Biochemist: The target is a HIT family protein from Neisseriales: MPIQADCPFCAIAAQAEHPAVMHQNEDWLCLPPLQQEAPGHTLLVSREHYASLQDAPAAIGAGLIGACQWLNRHFALALQSDGFNLLNANGDAAQQSVPHLHLHFLPRRIRDGINAWPKLPGTKNSIEPLPAKEA

The starting nanobody, numbered sequentially along its chain, is: QVQLQESGGGLVQAGGSLRLSCAASGTTSSKYYSGWYRQAPGKQREWVAGITSGGKTGYADFVKGRFTISRDNAKNTVFLQMNSLKPEDTAVYYCNRFSIYGDKVEFPWGKGTQVTVSS

Co-folded model of the target and the binder:
């Protein structure tokens, strides 16, 4: 109980009517991040509290896939996106800030200016825009 | 760091109204979700109402139609209007905020304000 009471994702997951939730299934919630890095940037948050992906049972995997497929269809209509990145940080070295399993869904469009690929080894980059205009 | 302070609690007769305020200091960000929670003696803290950055609201079933959450971004304050109060609404009411910047989370709580509803 104390860990769940002090975890913001647990607090959201406990409330089916939470206004931030845009989609959910048995094991996952989808909510916009408060600090969007790009249009359609969405969090997938596990309903149950797991510290990271390695702590989660395989049984919730189907729900994750289903939520990703729903988000992909949703943003294909809303943003005319064509593809997405799914990013997940596990542990301090990966810069996981909330010890509750969540992933970042980032819908993509050709030449959208986003570079989701890490730069050189040792660079602390998460997501950076691609150069917007190349001559 | 964001600091939250609740006010507006007190003693009220059943059927009465109170308006709680949650003022934030130490930040100017408008990109946050905020919520009201309550905790009665011997019970777990429970969610009452929430509001998003864009003003979308949600309520627990036990307060729907009676409570209204709102926000004033200019005053950096979130409100809970509580109408038709019942003795079972007696609790300490807490506000919080939830912000995510990259993978960093800020989830501060206020110190709480007592609401007592007499029959």
């Amino acid at each position: 109980m104390p860990i769940q009471a002090d975890c913001p994702f647990c607090a959201i997951a406990a409330q089916a009517e939470h206004p931030a939730v845009m989609h959910q299934n048995e094991d996952w919630l989808c909510l916009p991040p408060l600090q969007q890095e790009a249009p359609g940037h969405t969090l997938l948050v596990s309903r149950e509290h797991y510290a990271s992906l390695q702590d989660a049972p395989a049984a919730i995997g189907a729900g994750l896939i289903g939520a990703c497929q729903w988000l992909n269809r949703h943003f294909a209509l809303a943003l005319q996106s064509d593809g997405f990145n799914l990013l997940n940080a596990n542990g301090d070295a990966a810069q996981q800030s909330v010890p509750h399993l969540h992933l970042h869904f980032l819908p993509r469009r050709i030449r959208d200016g986003i570079n989701a690929w890490p730069k050189l080894p040792g660079t602390k980059n998460s997501i950076e825009p691609l150069p917007a205009k190349e001559a | 760091q964001v600091q939250l302070q609740e006010s507006g609690g007190g003693l009220v007769q059943a059927g009465g109204s109170l308006r709680l305020s949650c003022a934030a200091s130490g930040t100017t960000s408008s990109k946050y979700y905020s919520g009201w929670y309550r905790q009665a003696p011997g019970k777990q803290r429970e969610w009452v109402a929430g509001i998003t950055s864009g003003g979308k609201t949600g309520y627990a079933d036990f307060v729907k139609g009676r409570f209204t959450i709102s926000r004033d971004n200019a005053k950096n304050t979130v409100f809970l209007q509580m109408n038709s109060l019942k003795p079972e609404d007696t609790a300490v009411y807490y506000c919080n905020r939830f912000s995510i910047y990259g993978d960093k989370v800020e989830f501060p709580w206020g110190k709480g304000t007592q609401v007592t509803v007499s029959s």

Structural biologist: Every structure and outcome here comes from a computational model, with no experimental confirmation.

Biochemist: Does G50Y, in the binder's CDR2, impair binding?

Structural biologist: Yes, predicted binding is severely impaired. G50 only grazes target P19, and with tyrosine the model cannot place the binder confidently. There may be no room for a ring here.

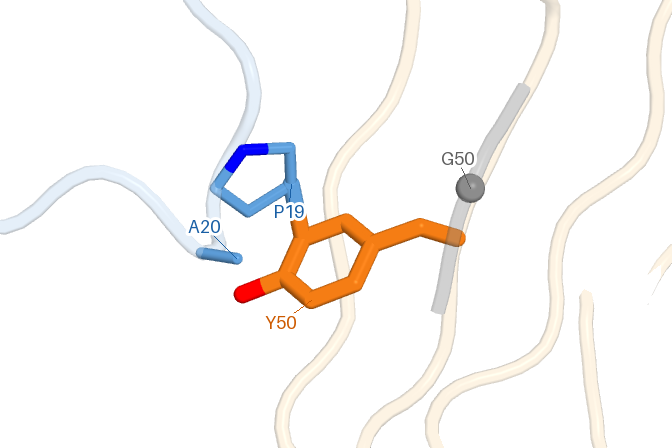
G50Y near target P19 and A20, with old side chains gray, new ones orange and target residues blue. The close-ups each come from a single predicted structure, whose polar contacts are dashed; the discussion ignores those that don't recur across predictions.

Biochemist: Could F98W with G102H, both in CDR3, boost binding?

Structural biologist: No, predicted binding stays about level. F98 packs against target P8, F9 and I12, whereas tryptophan meets I12, A20 and L31, perhaps trading one hydrophobic patch for another. Position 102 remains peripheral, and binder K64 loses its salt bridge to target E17. The starting design remains the reference.

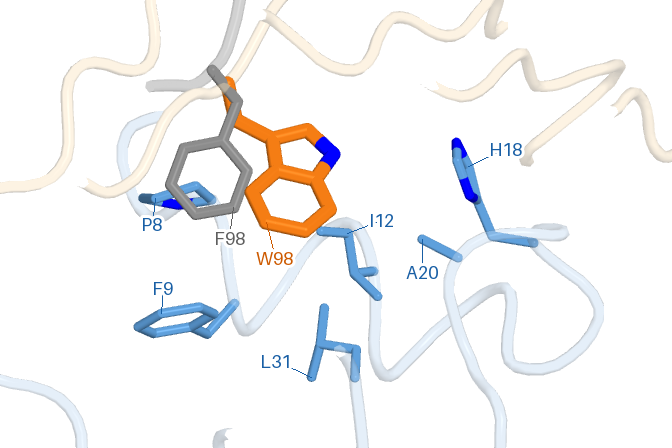
F98W beside target P8, F9, I12, A20 and L31.

Biochemist: Does T57N in CDR2 damage the interface?

Structural biologist: Yes, binding is expected to suffer. T57 merely brushes target P19, yet the variant has no reliable placement. So light a contact does not explain the loss.

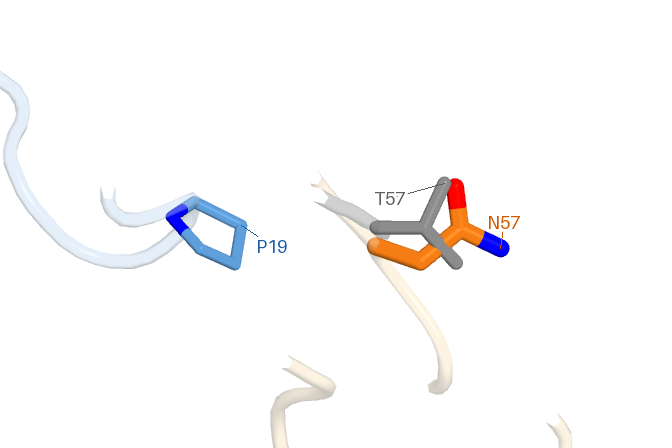
T57N near target P19.

Biochemist: Is T52L with V105H beneficial, detrimental or neutral?

Structural biologist: Strongly detrimental, by prediction. T52 in CDR2 rests on target P19 and A20, and V105 in CDR3 on target V98. The variant's binding mode is uncertain, and either larger side chain could be responsible.

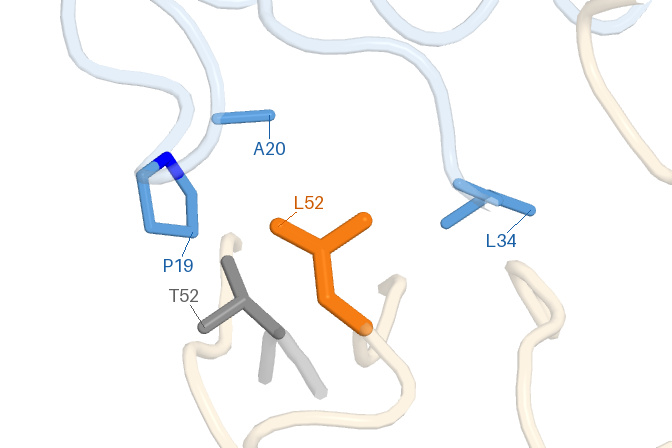
T52L beside target P19, A20 and L34.

Biochemist: Is G50R with Y59F, in CDR2, a gain in affinity?

Structural biologist: No, predicted affinity drops sharply. The original residues skim target P19 and E17 respectively, and no convincing complex emerges. A second bulky replacement at 50 fits the idea of crowding, though Y59F may contribute.

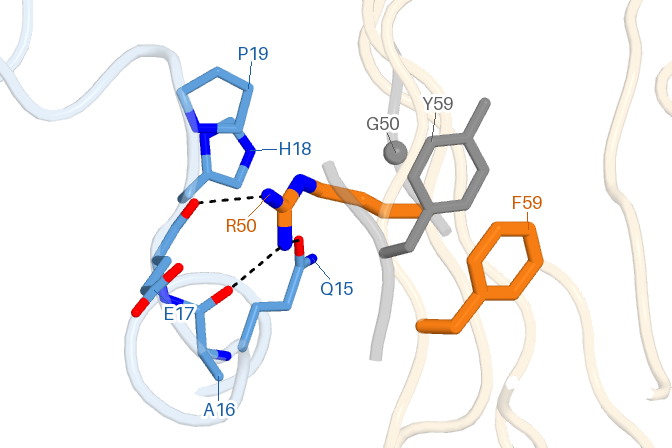
G50R and Y59F near target E17, H18 and P19.

Biochemist: Does V105L with F107I, in CDR3, impair binding?

Structural biologist: Yes, heavily, in the model. V105 contacts target V98, while F107 lies against target D6, C7 and P8. The variant finds no dependable orientation. Isoleucine may be a poor stand-in for a flat ring against proline, but the substitutions cannot be separated.

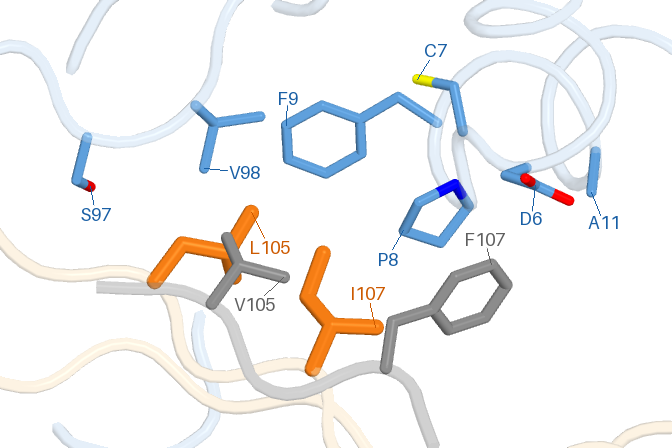
F107I and V105L beside target D6, C7, P8 and V98.

Biochemist: Could S53K in CDR2 with D103Y in CDR3 strengthen binding?

Structural biologist: No, computed binding weakens greatly. S53 just reaches target L34, and D103 target S97. The variant cannot be positioned with confidence, and these faint contacts do not say why.

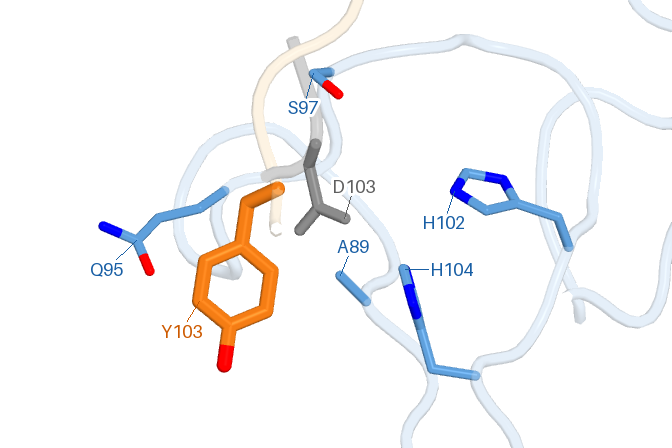
D103Y near target Q95 and S97.

Biochemist: Does F98Y with S99P, in CDR3, harm the interface?

Structural biologist: Yes, modelled binding suffers badly. F98 sits against hydrophobic target P8, F9 and I12, with S99 grazing L34. No clear binding mode survives. Burying a hydroxyl could be costly, or proline could distort the loop.

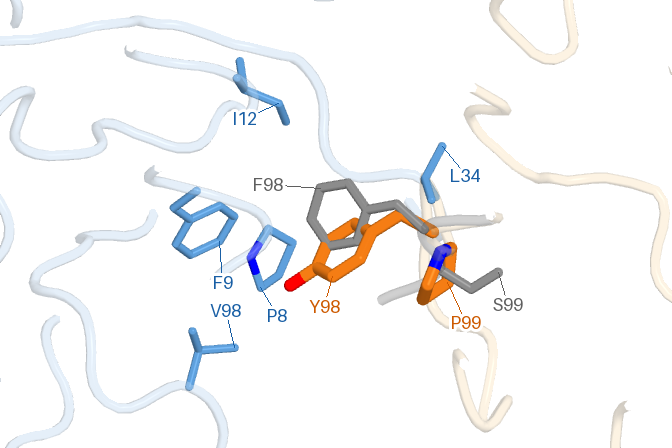
F98Y and S99P, overlaid on the earlier design's pose, near target P8, F9, I12 and L34.

Biochemist: How would you label Y32R, in CDR1?

Structural biologist: Highly detrimental, as modelled. Y32 hardly meets target L34, yet arginine leaves the complex undefined. The ring may support the binder's own loops, or a charge may sit badly near leucine.

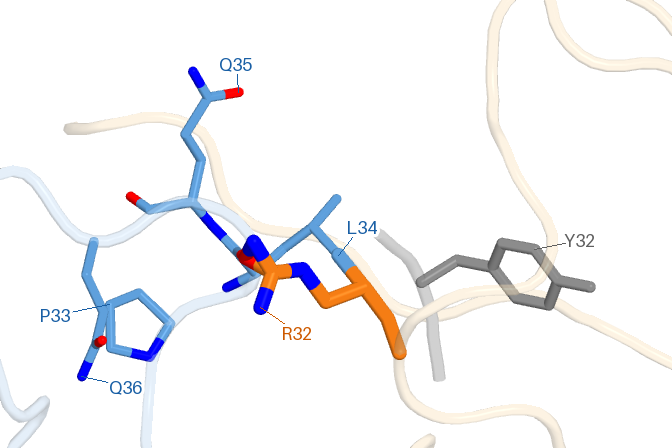
Y32R near target P33, L34 and Q35.

Biochemist: Does Y32V with S99T gain affinity?

Structural biologist: No, expected affinity falls steeply. Both original residues lightly touch target L34, and the variant has no trustworthy placement. Losing the ring at 32 may matter again, though S99T confounds that reading.

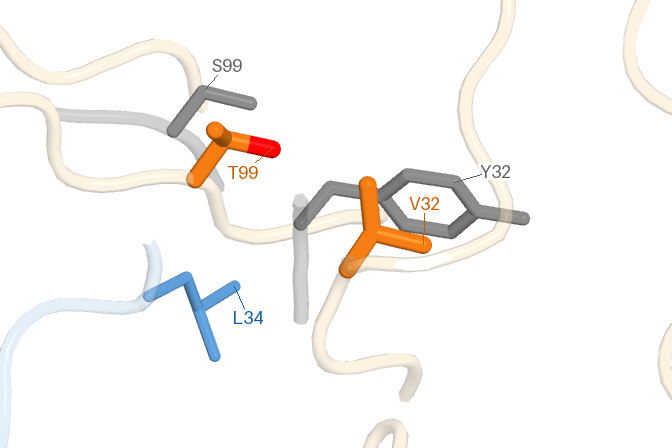
Y32V and S99T near target L34.

Biochemist: Does V105Y impair binding?

Structural biologist: No, it improves predicted binding and becomes the reference. Valine packs only against target V98. Tyrosine keeps that contact, adds P8 and P99, and hydrogen-bonds to the backbone of target D6. Its long ring with a polar tip seems suited to bridging these two stretches of target. Binder W47 also picks up target P19, F98 picks up V98, and F107 picks up A11.

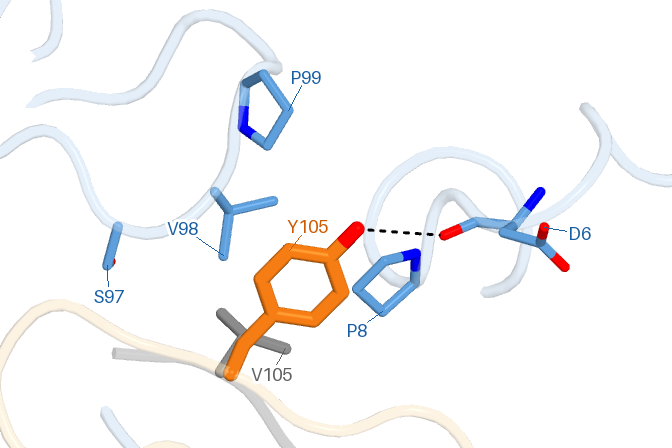
V105Y beside target D6, P8, V98 and P99.

Biochemist: Could F98W alone boost binding in this reference?

Structural biologist: No, it is predicted to reduce binding greatly. F98 now contacts target P8, F9, L34 and V98. Tryptophan exchanges V98 for I12, and binder Y105 loses its hydrogen bond to target D6. The larger ring may disturb Y105, which could explain why it is tolerated in the earlier variant with V105, although that one also carries G102H.

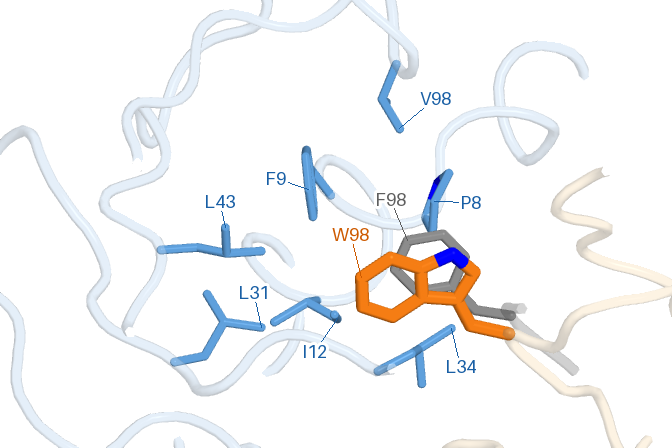
F98W among target P8, F9, I12, L34 and V98.

Biochemist: Does D103Y on its own damage the interface?

Structural biologist: No, binding is expected to hold, and the reference stays. Either residue packs against target Q95. The K64 salt bridge and a backbone hydrogen bond from binder I100 to target Q35 disappear without evident net cost. This casts suspicion on S53K in the earlier pair, though the background differs.

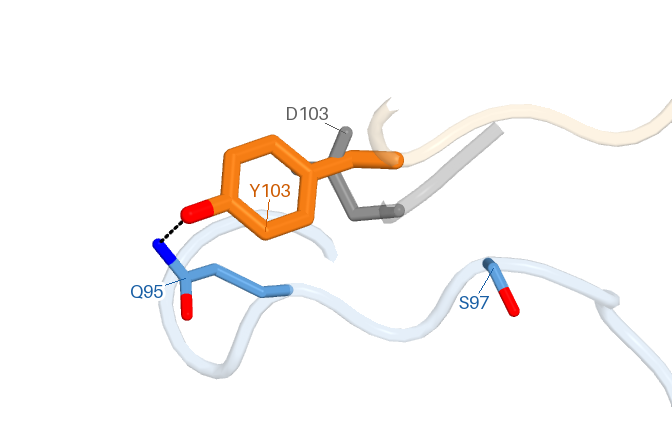
D103Y beside target Q95 and S97.

Biochemist: Which label fits F98L?

Structural biologist: Very detrimental, in the prediction. Phenylalanine nestles among target P8, F9, L34 and V98, while leucine yields no credible complex. Being hydrophobic is apparently not enough, and the ring's shape probably matters.

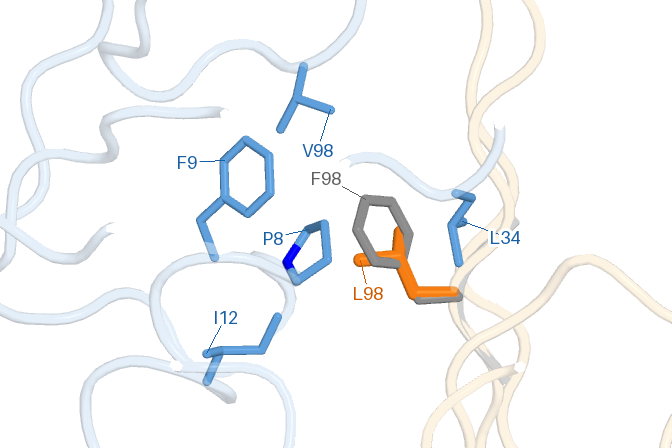
F98L among target P8, F9, L34 and V98.

Biochemist: Does Y33V in CDR1 with Y101S in CDR3 raise affinity?

Structural biologist: Yes, predicted affinity improves, making this the reference, with Y105 retained. Y33 packs against target I12, A20 and L34 and hydrogen-bonds to the P32 backbone, whereas valine only skims H18 and L34. Neither residue at 101 holds a lasting contact, and the I100 hydrogen bond goes. These losses do not explain the gain, and neither substitution can take the credit alone.

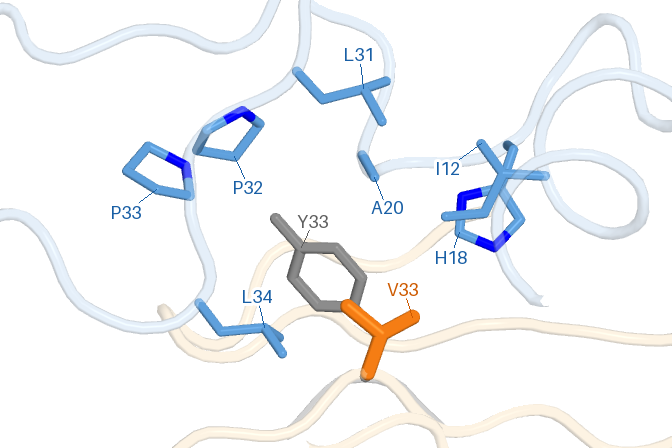
Y33V near target I12, H18, A20, P32 and L34.

Biochemist: Does G58L in CDR2 with S101F impair binding?

Structural biologist: Yes, modelled binding is drastically impaired. G58 brushes target E17 and P19, S101 has no consistent partner, and the variant cannot be placed reliably. Earlier references accommodate a ring at 101, so crowding at 58 is the likelier cause, though it is not isolated.

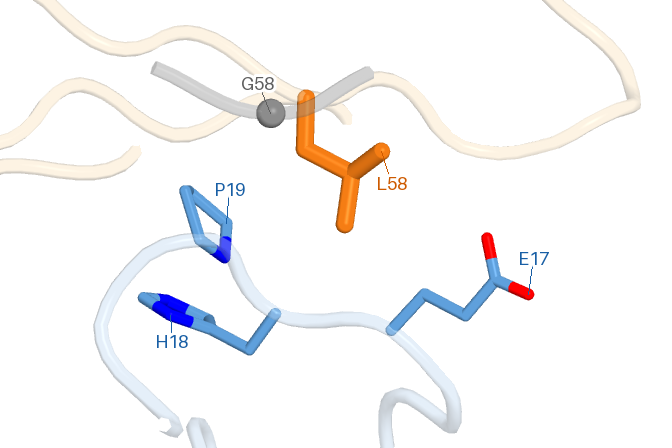
G58L near target E17, H18 and P19.

Biochemist: Could Y32F boost binding?

Structural biologist: No, computed binding stays about level, so the reference keeps Y32. Both rings make only glancing contact with target L34. Given the arginine and valine variants, the ring seems to matter more than its hydroxyl.

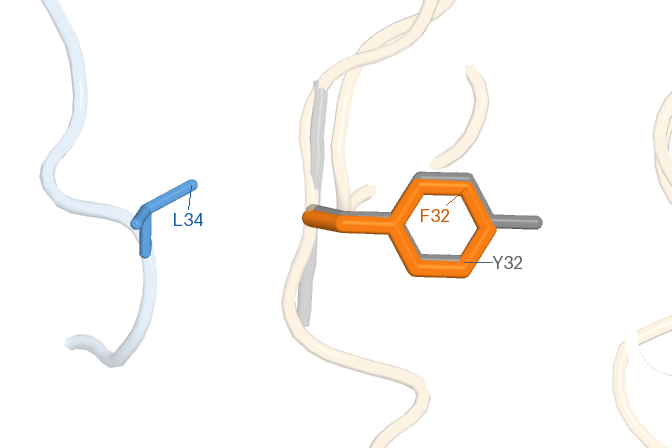
Y32F near target L34.

Biochemist: Which design is best overall?

Structural biologist: The one carrying Y33V, Y101S and V105Y. It is predicted to bind far better than the start, with moderate confidence in its interface.

Its sequence is: QVQLQESGGGLVQAGGSLRLSCAASGTTSSKYVSGWYRQAPGKQREWVAGITSGGKTGYADFVKGRFTISRDNAKNTVFLQMNSLKPEDTAVYYCNRFSISGDKYEFPWGKGTQVTVSS

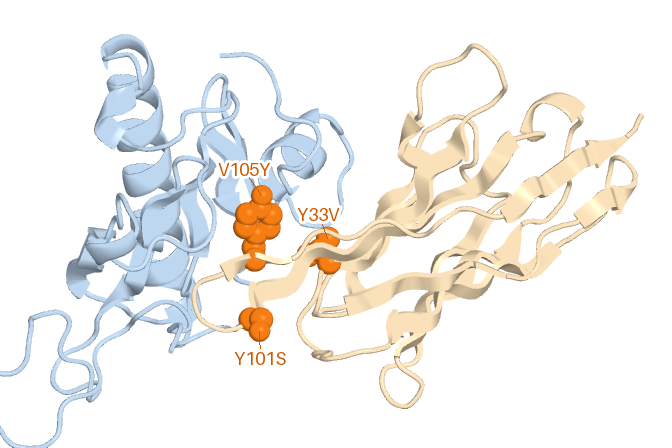
The final complex, with the target pale blue, the binder pale orange and side chains that differ from the start as orange spheres.

Biochemist: What does this target want from a binder?

Structural biologist: The predictions favor aromatic CDR3 residues around target P8. These are phenylalanine at 98, also reaching F9, L34 and V98; tyrosine at 105, spanning to V98 and P99 while hydrogen-bonding to D6; and phenylalanine at 107, along D6, C7 and A11. Binder K31 and I100 cover target L34.

A second patch centers on target P19, held by the binder's framework W47 with T52 and K56 of CDR2. Binder K64 pairs with target E17, though variants lacking that bridge can hold level.

The predictions also favor keeping a ring at 32, threonine at 57, and glycine at 50 and, less certainly, 58. Smaller residues at 33 and 101 help as a pair, and 103 accepts aspartate or tyrosine. Avoid bulk at the glycines near target P19, arginine at 32, and leucine or tryptophan at 98 alongside Y105.